# Shaping a nanobody against an AraC family regulator

The target is a transcriptional regulator of the AraC family from Eubacteriales bacteria, and the sequence used here may be just one domain of it. The site in question is mostly helical, with some loop residues, and it mixes aromatic, aliphatic and polar side chains.

Target sequence: MAYMSPTYFSKKFKKVTGFGFNEYLNNVRIKMATNMLVETQYSVTEIARFCGYKDSNYFGDVFKKIMGVSPSKYRKANYTF

The binder is a nanobody, a single antibody domain whose framework carries three variable loops, CDR1, CDR2 and CDR3.

Starting sequence: QVQLVESGGGLVQAGGSLRLSCAASGFIFSINAMAWYRQAPGKQRELVAAINSADGTLYADFVKGRFTISRGNAKNTVYLQMNSLSVEDTAVYYCATYGADSSGEVEQYWGQGTQVTVSS

A model of the two together, with the target as the first chain:
Amino acid sequence: MAYMSPTYFSKKFKKVTGFGFNEYLNNVRIKMATNMLVETQYSVTEIARFCGYKDSNYFGDVFKKIMGVSPSKYRKANYTF
Amino acid sequence: QVQLVESGGGLVQAGGSLRLSCAASGFIFSINAMAWYRQAPGKQRELVAAINSADGTLYADFVKGRFTISRGNAKNTVYLQMNSLSVEDTAVYYCATYGADSSGEVEQYWGQGTQVTVSS
Repeated sequence: MAYMSPTYFSKKFKKVTGFGFNEYLNNVRIKMATNMLVETQYSVTEIARFCGYKDSNYFGDVFKKIMGVSPSKYRKANYTF
Repeated sequence: QVQLVESGGGLVQAGGSLRLSCAASGFIFSINAMAWYRQAPGKQRELVAAINSADGTLYADFVKGRFTISRGNAKNTVYLQMNSLSVEDTAVYYCATYGADSSGEVEQYWGQGTQVTVSS
């Protein structure tokens, strides 16, 4: 795929699909993070970085917005051995 | 549409090694992480290992350094090198990815699985 500016790509993505690209990307990343929180012992910060977030505070905010609880609370509630 | 094909499973004695392969096709874009899961009879499917688009890796606790996930020369292929296998590793191993198809729906996509059987 030829290189395209992030702003132009985001607008084209929304025009074609009807969804914001950043919102879509966050949903994919958070789905991945939920699995890793309950199935590994990596820290919340390490999981956030694996999922593509450079800022763990931002990751926490996005995670809570999508899942309704913080990453740490999600892990505690779903940890089963 | 995303398609995932696993290979490399088989029968191996305890302490032995196997190398699983997963080839993905039909993917258009996104932050594709690829992962290995496994499911033993009567048990829940569980994450084994994952690798992201920047080759960062994560492993489940039970791996304990025995398995290594890596990408091949083509970024649409991943491997799972499994060493020091034990009977508890017997399962169907599935390759999975997170992403969207051309319709934009976010889903987790799965292959058909490859059987790994470890005899004592």

All the structures and binding outcomes here come from computation, and none has been measured. Residues are numbered sequentially along each chain, not by an antibody scheme. Each candidate is made from the best design so far, the incumbent, and is compared with it.

## The binder's three loops

The first candidate changes N to V at position 52, in CDR2, and is probably a weaker binder than the incumbent. A polar amide gives way to a branched hydrocarbon that cannot form hydrogen bonds. Neither this candidate nor the starting design can be placed reliably on the target, so no contact explains the difference. The starting design stays.

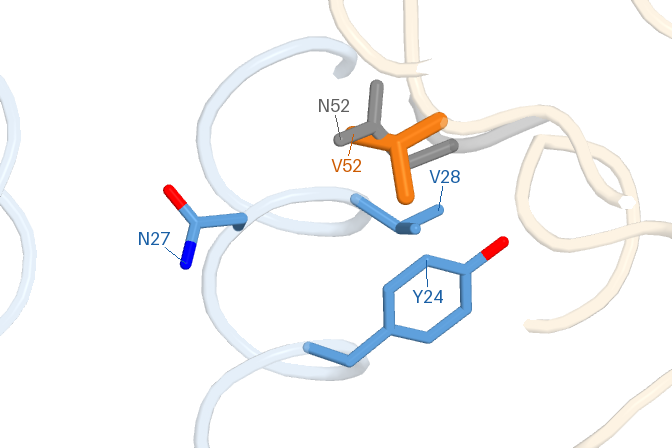
N to V at position 52 near target Y24, N27 and V28, with the old binder laid onto the new pose, the old side chain in gray, the new one in orange and target residues in blue. The close-ups each come from a single predicted structure, whose polar contacts are dashed; the text counts only contacts that most of the models share.

After I to D at position 31 in CDR1 and I to F at position 51 in CDR2, predicted affinity stands below the incumbent's. One change puts a charge in place of a hydrocarbon and the other adds a bulky ring. The binding geometry is still uncertain, and their effects cannot be separated. Both are dropped.

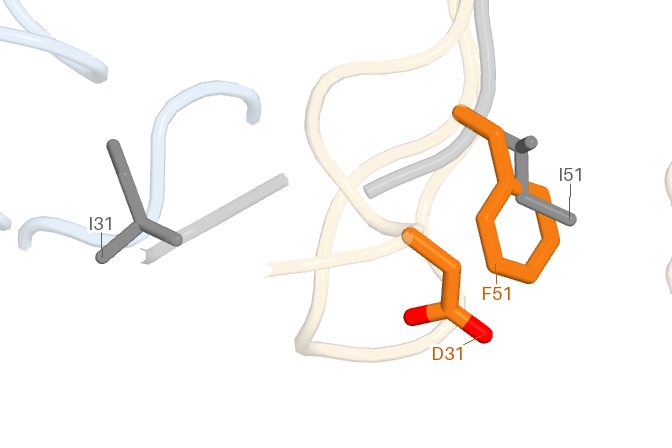
I to D at position 31 and I to F at position 51, with the old binder laid onto the new pose.

Modelled with the target, the candidate with L to N at position 58, in CDR2, seems a weaker binder. Asparagine is close to leucine in size but much more polar. Losing hydrophobic surface may be the cost, though there is no dependable pose to check this against. Leucine stays.

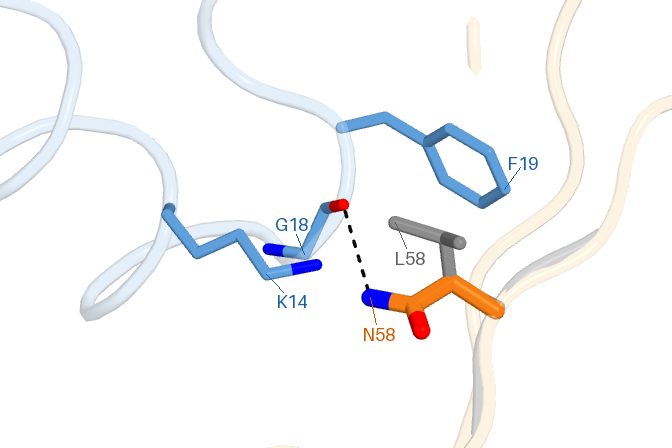
L to N at position 58 with target K14, G18 and F19, the old binder overlaid on the new pose.

Introduce Y to L at position 98, in CDR3, and predicted binding declines. Leucine keeps some hydrophobic character but gives up both the flat ring and the hydroxyl. With the complex unsettled, there is no telling which matters, and the tyrosine is retained.

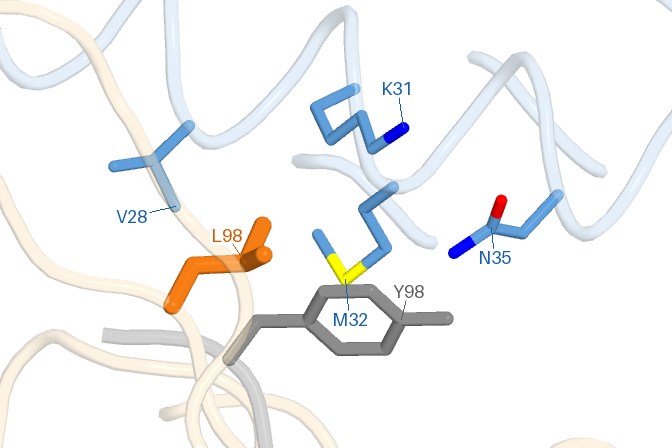
Y to L at position 98, with target V28, K31, M32 and N35.

For D to G at position 55, in CDR2, the computed verdict is little or no difference. Removing a negative charge and freeing the backbone leaves the binder's placement as uncertain as before. The change is not carried forward.

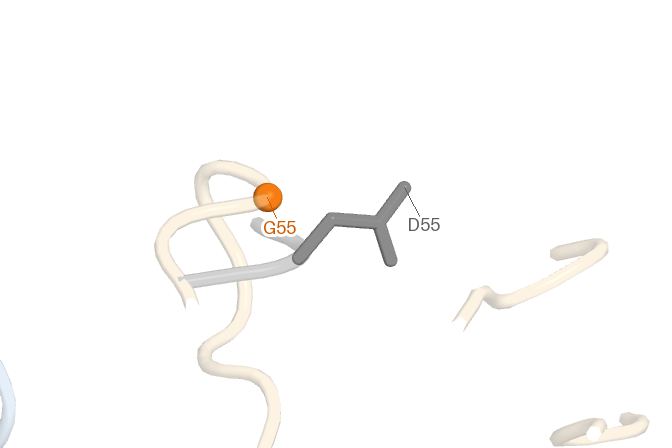
A close view of D to G at binder position 55.

The predicted effect of A to M at position 100, in CDR3, is favorable. A credible pose now appears, with binder M100 resting against target F19, Y24 and N27. Methionine is long, flexible and well suited to aromatic neighbors, so it plausibly reaches a surface that alanine's methyl group cannot. This candidate becomes the incumbent.

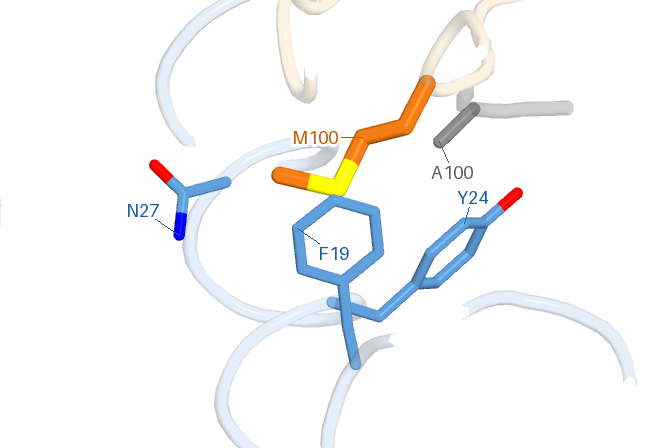
A to M at position 100 among target F19, Y24 and N27, with the old binder laid onto the new pose.

## CDR2 at target F50, CDR3 along the helix

Against the new incumbent, the candidate with G to S at position 56 is probably an equally good binder. This CDR2 residue only grazes target F50, whether it is glycine or serine. A small polar group at the margin seems to have little to do, and the incumbent keeps its glycine.

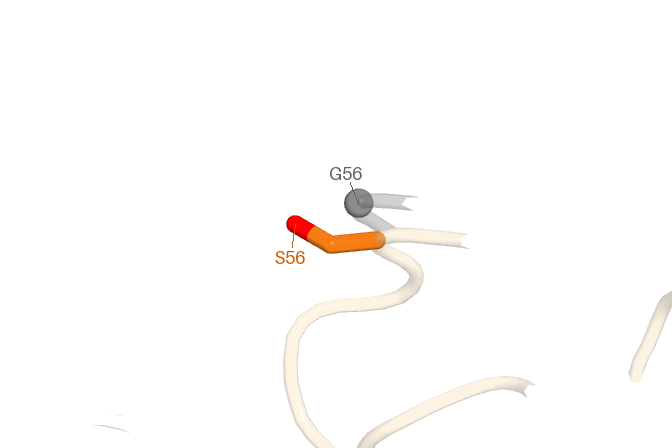
A close view of G to S at binder position 56.

After N to I at position 52 and Y to D at position 98, predicted affinity stands far below the incumbent's. In the incumbent, binder N52 lies against target F50 and hydrogen bonds to its backbone. Binder Y98 lies across target K31, M32 and N35, with a hydrogen bond to N35. The candidate has no reliable pose at all.

Isoleucine cannot replace an amide's hydrogen bond, and a short, charged aspartate cannot cover a helix surface as a ring does. Either loss could matter, since both positions also fared worse when changed singly in the starting design. Neither change is kept.

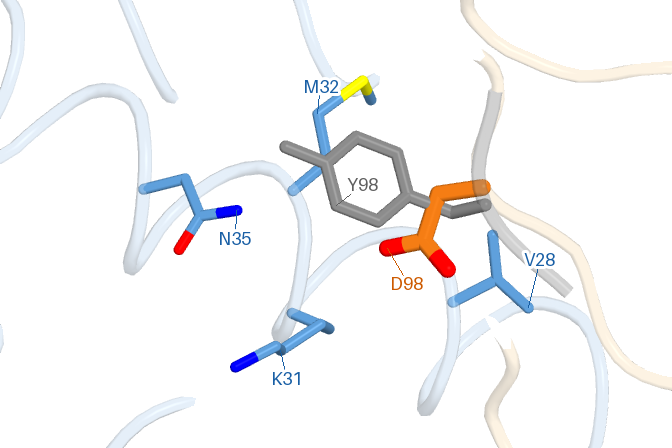
Y to D at position 98 with target V28, K31, M32 and N35, the candidate laid onto the earlier design's pose.

In the modelled complex, G to Y at position 56 together with V to F at position 106 appears to weaken binding. Binder G56 has only a glancing contact with target F50, while V106, in CDR3, nestles against target N27, V28 and K31. With aromatic rings at both positions, the placement becomes uncertain. Crowding is a reasonable guess, but it cannot be pinned on either ring, and the incumbent stands.

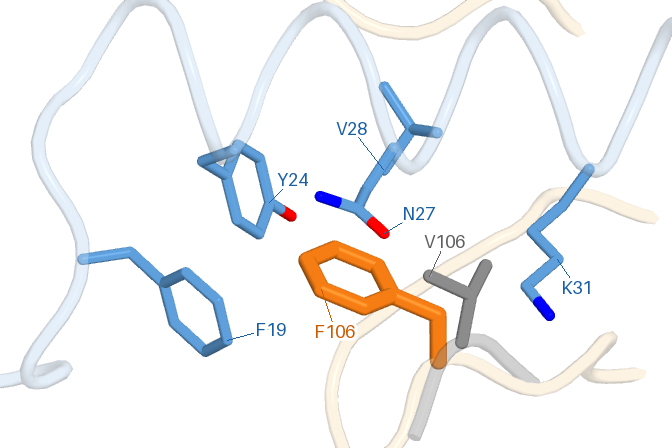
V to F at position 106, with target F19, Y24, N27, V28 and K31.

Combine M to A at position 100 with D to S at position 101, and the result is a predicted decline in binding. The first change removes the side chain that meets target F19, Y24 and N27, while the second replaces a residue that merely brushes F19. The pose is again lost. The methionine is the likelier cause, because the earlier single change at position 100 showed the same trend in reverse. The incumbent keeps M100 and D101.

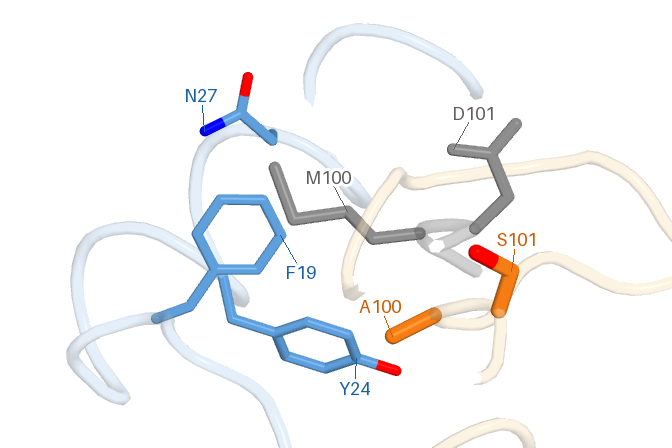
M to A at position 100 and D to S at position 101, with target F19, Y24 and N27.

For G to L at position 99 with S to P at position 102, both in CDR3, the computed verdict is beneficial. Their own contacts hardly differ. Binder L99 skims target Y24 and V28 as the glycine did, and P102 just reaches target F19, where the serine had no lasting contact.

More happens elsewhere. Binder I31 now packs against target F13 and the backbone of binder M100 hydrogen bonds to target Y24, although binder A33 loses its packing against target F50. Replacing glycine and introducing proline both restrict a backbone, so the pair may favor a loop shape that seats the binder better. Both changes enter the incumbent, with the credit undivided.

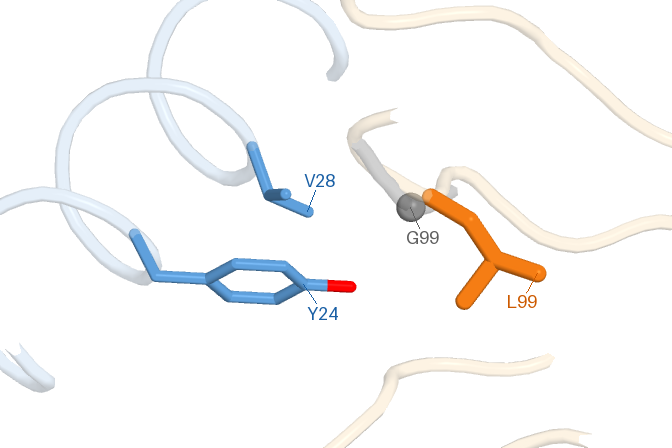
G to L at position 99, with target Y24 and V28.

## Position 58, CDR1 and the edge of CDR3

Compared with this incumbent, the candidate with L to Y at position 58 is probably the weaker binder. Binder L58 sits against target M36, Y42 and F50. Tyrosine keeps those neighbors and adds target T40, but the hydrogen bond from the backbone of binder Y59 to target Y42 disappears. The larger ring may hold the adjacent backbone away from its partner, so touching more of the target need not help. Leucine stays.

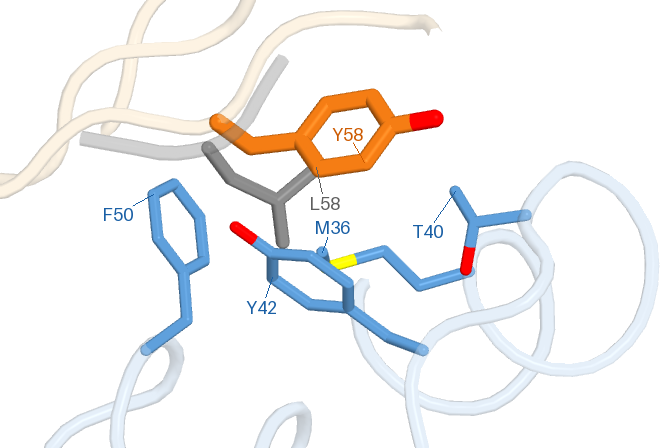
L to Y at position 58, with target M36, T40, Y42 and F50.

After N to S at position 32 in CDR1 and E to V at position 105 in CDR3, predicted affinity stands above the incumbent's. Binder N32 has only faint contact with target Y24 and V28, and S32 has none that persists. Position 105 makes no stable contact before or after. The contacts do not explain this gain, though a smaller side chain or the removal of a charge might help the loops indirectly. The two changes are carried forward together.

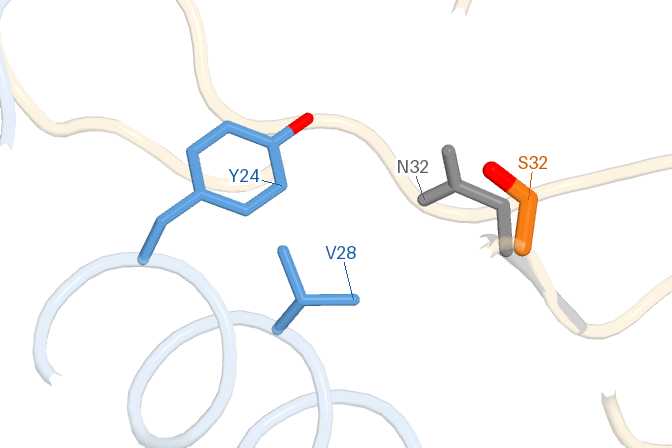
N to S at position 32, with target Y24 and V28.

Modelled with the target, the candidate with I to S at position 31 and V to H at position 106 seems a far weaker binder. In the incumbent, I31 leans on the rings of target F13 and F21, and V106 fits against target N27, V28 and K31. Serine offers those rings little hydrophobic surface, and histidine is larger and more polar than valine. Disturbing both patches at once may be why no trustworthy pose remains. The pair is discarded.

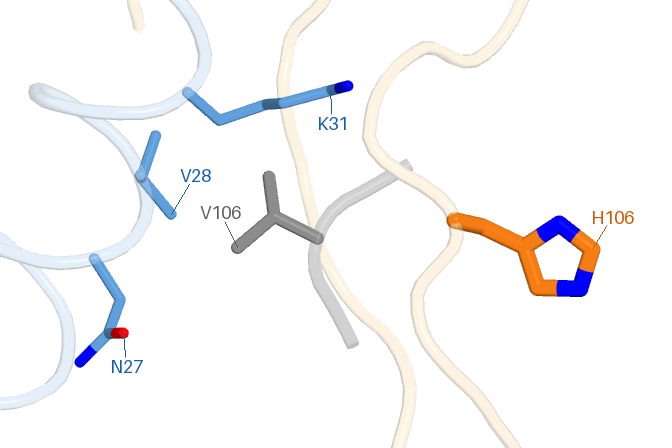
V to H at position 106 with target N27, V28 and K31, the candidate laid onto the earlier design's pose.

The predicted effect of T to S at position 57 in CDR2, with G to M at position 104 in CDR3, is unfavorable. Binder residue 57 stays at the fringe of target F50, while M104 turns the glycine's slight contact with target F19 into real packing. These contacts give no reason for a decline. CDR3 may need glycine's backbone freedom, or CDR2 may benefit from threonine's branching. The incumbent is unchanged.

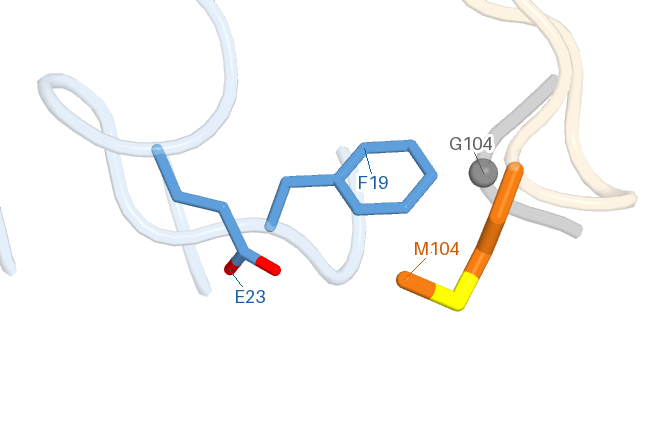
G to M at position 104, with target F19 and E23.

## Around target Y42, E39 and F50

Next to the incumbent, the candidate with L to W at position 58 and Y to I at position 59 is probably a much weaker binder. Tryptophan contacts target M36, T40, Y42 and F50, just as tyrosine did at that position. Once again the backbone hydrogen bond from binder residue 59 to target Y42 is lost, and I59 has no lasting contact with the target.

Isoleucine has the same backbone groups as tyrosine, so the loss suggests a displaced chain. A bulky residue at 58 could cause that, although the change at 59 may contribute too. Neither is kept.

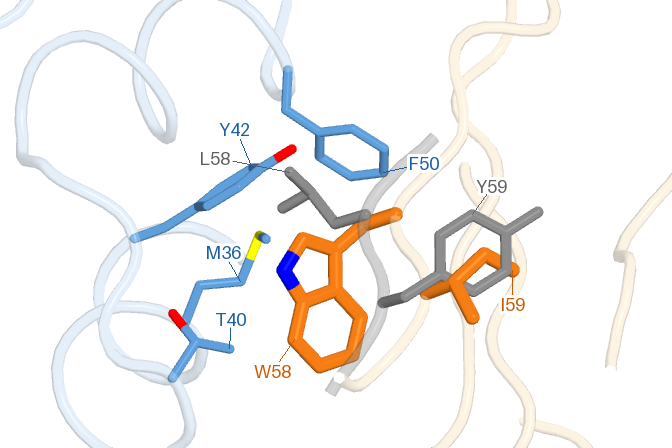
L to W at position 58 and Y to I at position 59, with target M36, T40, Y42 and F50.

After D to N at position 101 and Q to R at position 108, both in CDR3, predicted affinity stands about level with the incumbent's. Binder residue 101 still only brushes target F19. Binder Q108 has a marginal contact with target N35, whereas R108 forms a salt bridge with target E39. Meanwhile, Y37 in the binder's framework stops packing against that glutamate. The new ion pair may simply offset the lost packing, and charged groups also pay a price for shedding water. The incumbent stays.

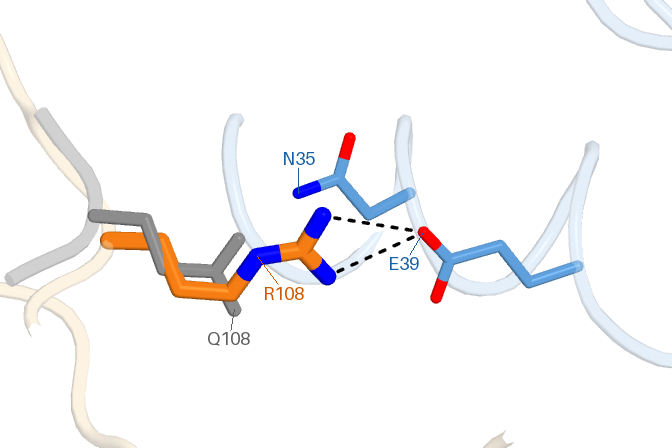
Q to R at position 108, with target N35 and E39.

In the modelled complex, N to F at position 52 appears to weaken binding greatly. The asparagine's packing against target F50 and its hydrogen bond to that backbone are gone. The pose shifts, and binder F52 settles against target L25, R29 and M32. Elsewhere, binder I28 loses its packing against target F13, binder A33 loses its packing against target M32, and binder Y37 loses its hydrogen bond to target E39.

The ring seems to find a place at the expense of the wider interface. Every candidate with valine, isoleucine or phenylalanine here fares worse, which suggests that the hydrogen bond matters as well as size. The change is dropped.

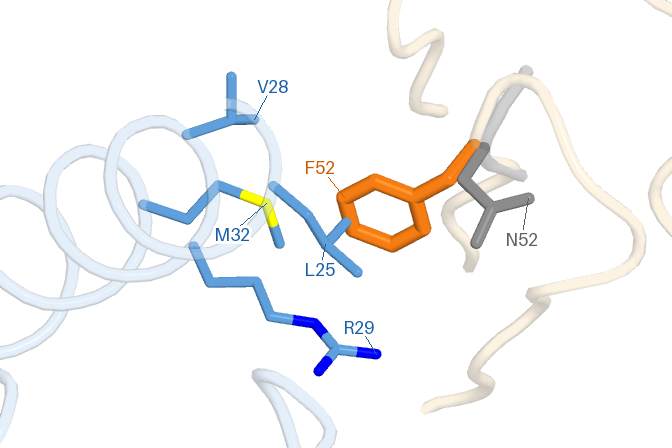
N to F at position 52 with target L25, V28, R29 and M32, the old binder laid onto the new pose.

## The whole interface

The best design overall carries N to S at position 32, G to L at position 99, A to M at position 100, S to P at position 102 and E to V at position 105. It is predicted to bind far better than the starting design, and its interface is modelled with moderate confidence.

Final sequence: QVQLVESGGGLVQAGGSLRLSCAASGFIFSISAMAWYRQAPGKQRELVAAINSADGTLYADFVKGRFTISRGNAKNTVYLQMNSLSVEDTAVYYCATYLMDPSGVVEQYWGQGTQVTVSS

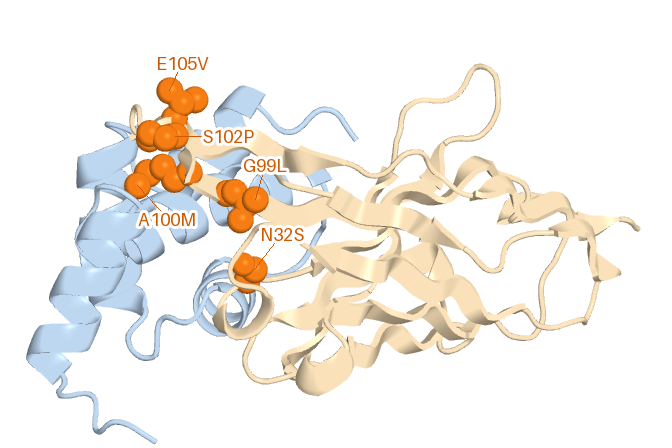
The whole final complex, with the target in pale blue, the binder in pale orange and the side chains that differ from the start as orange spheres.

Along the target's helix, the predictions favor a CDR3 that packs closely. That means a long, flexible hydrophobic residue such as M100 against target F19, Y24 and N27, with its backbone bonded to Y24. It also means a ring that can hydrogen bond, Y98, across target K31, M32 and N35, and a compact V106 against target N27, V28 and K31. Binder L99 with P102, and S32 with V105, are favored as pairs despite having little or no direct contact.

In CDR2, the predictions favor a small polar N52 bonded to the backbone of target F50. They also favor a medium-sized hydrophobic L58 against target M36, Y42 and F50, which leaves the backbone of binder Y59 able to reach Y42. In CDR1, aliphatic I28 and I31 meet target F13, and I31 also meets F21. Binder A33 on target M32, binder A50 on target F50 and binder Y37 at target E39 complete the modelled interface, though these three and I28 are never varied.

The predictions argue against hydrophobic replacements at 52, asparagine or large rings at 58, giving up the tyrosine at 98 and shortening 100 to alanine. Polar residues at 31 and bulky ones at 106 also look unfavorable, but that evidence comes only from paired changes. Extra packing or a new salt bridge is not enough by itself to raise predicted affinity, so each added contact should be weighed against what it displaces.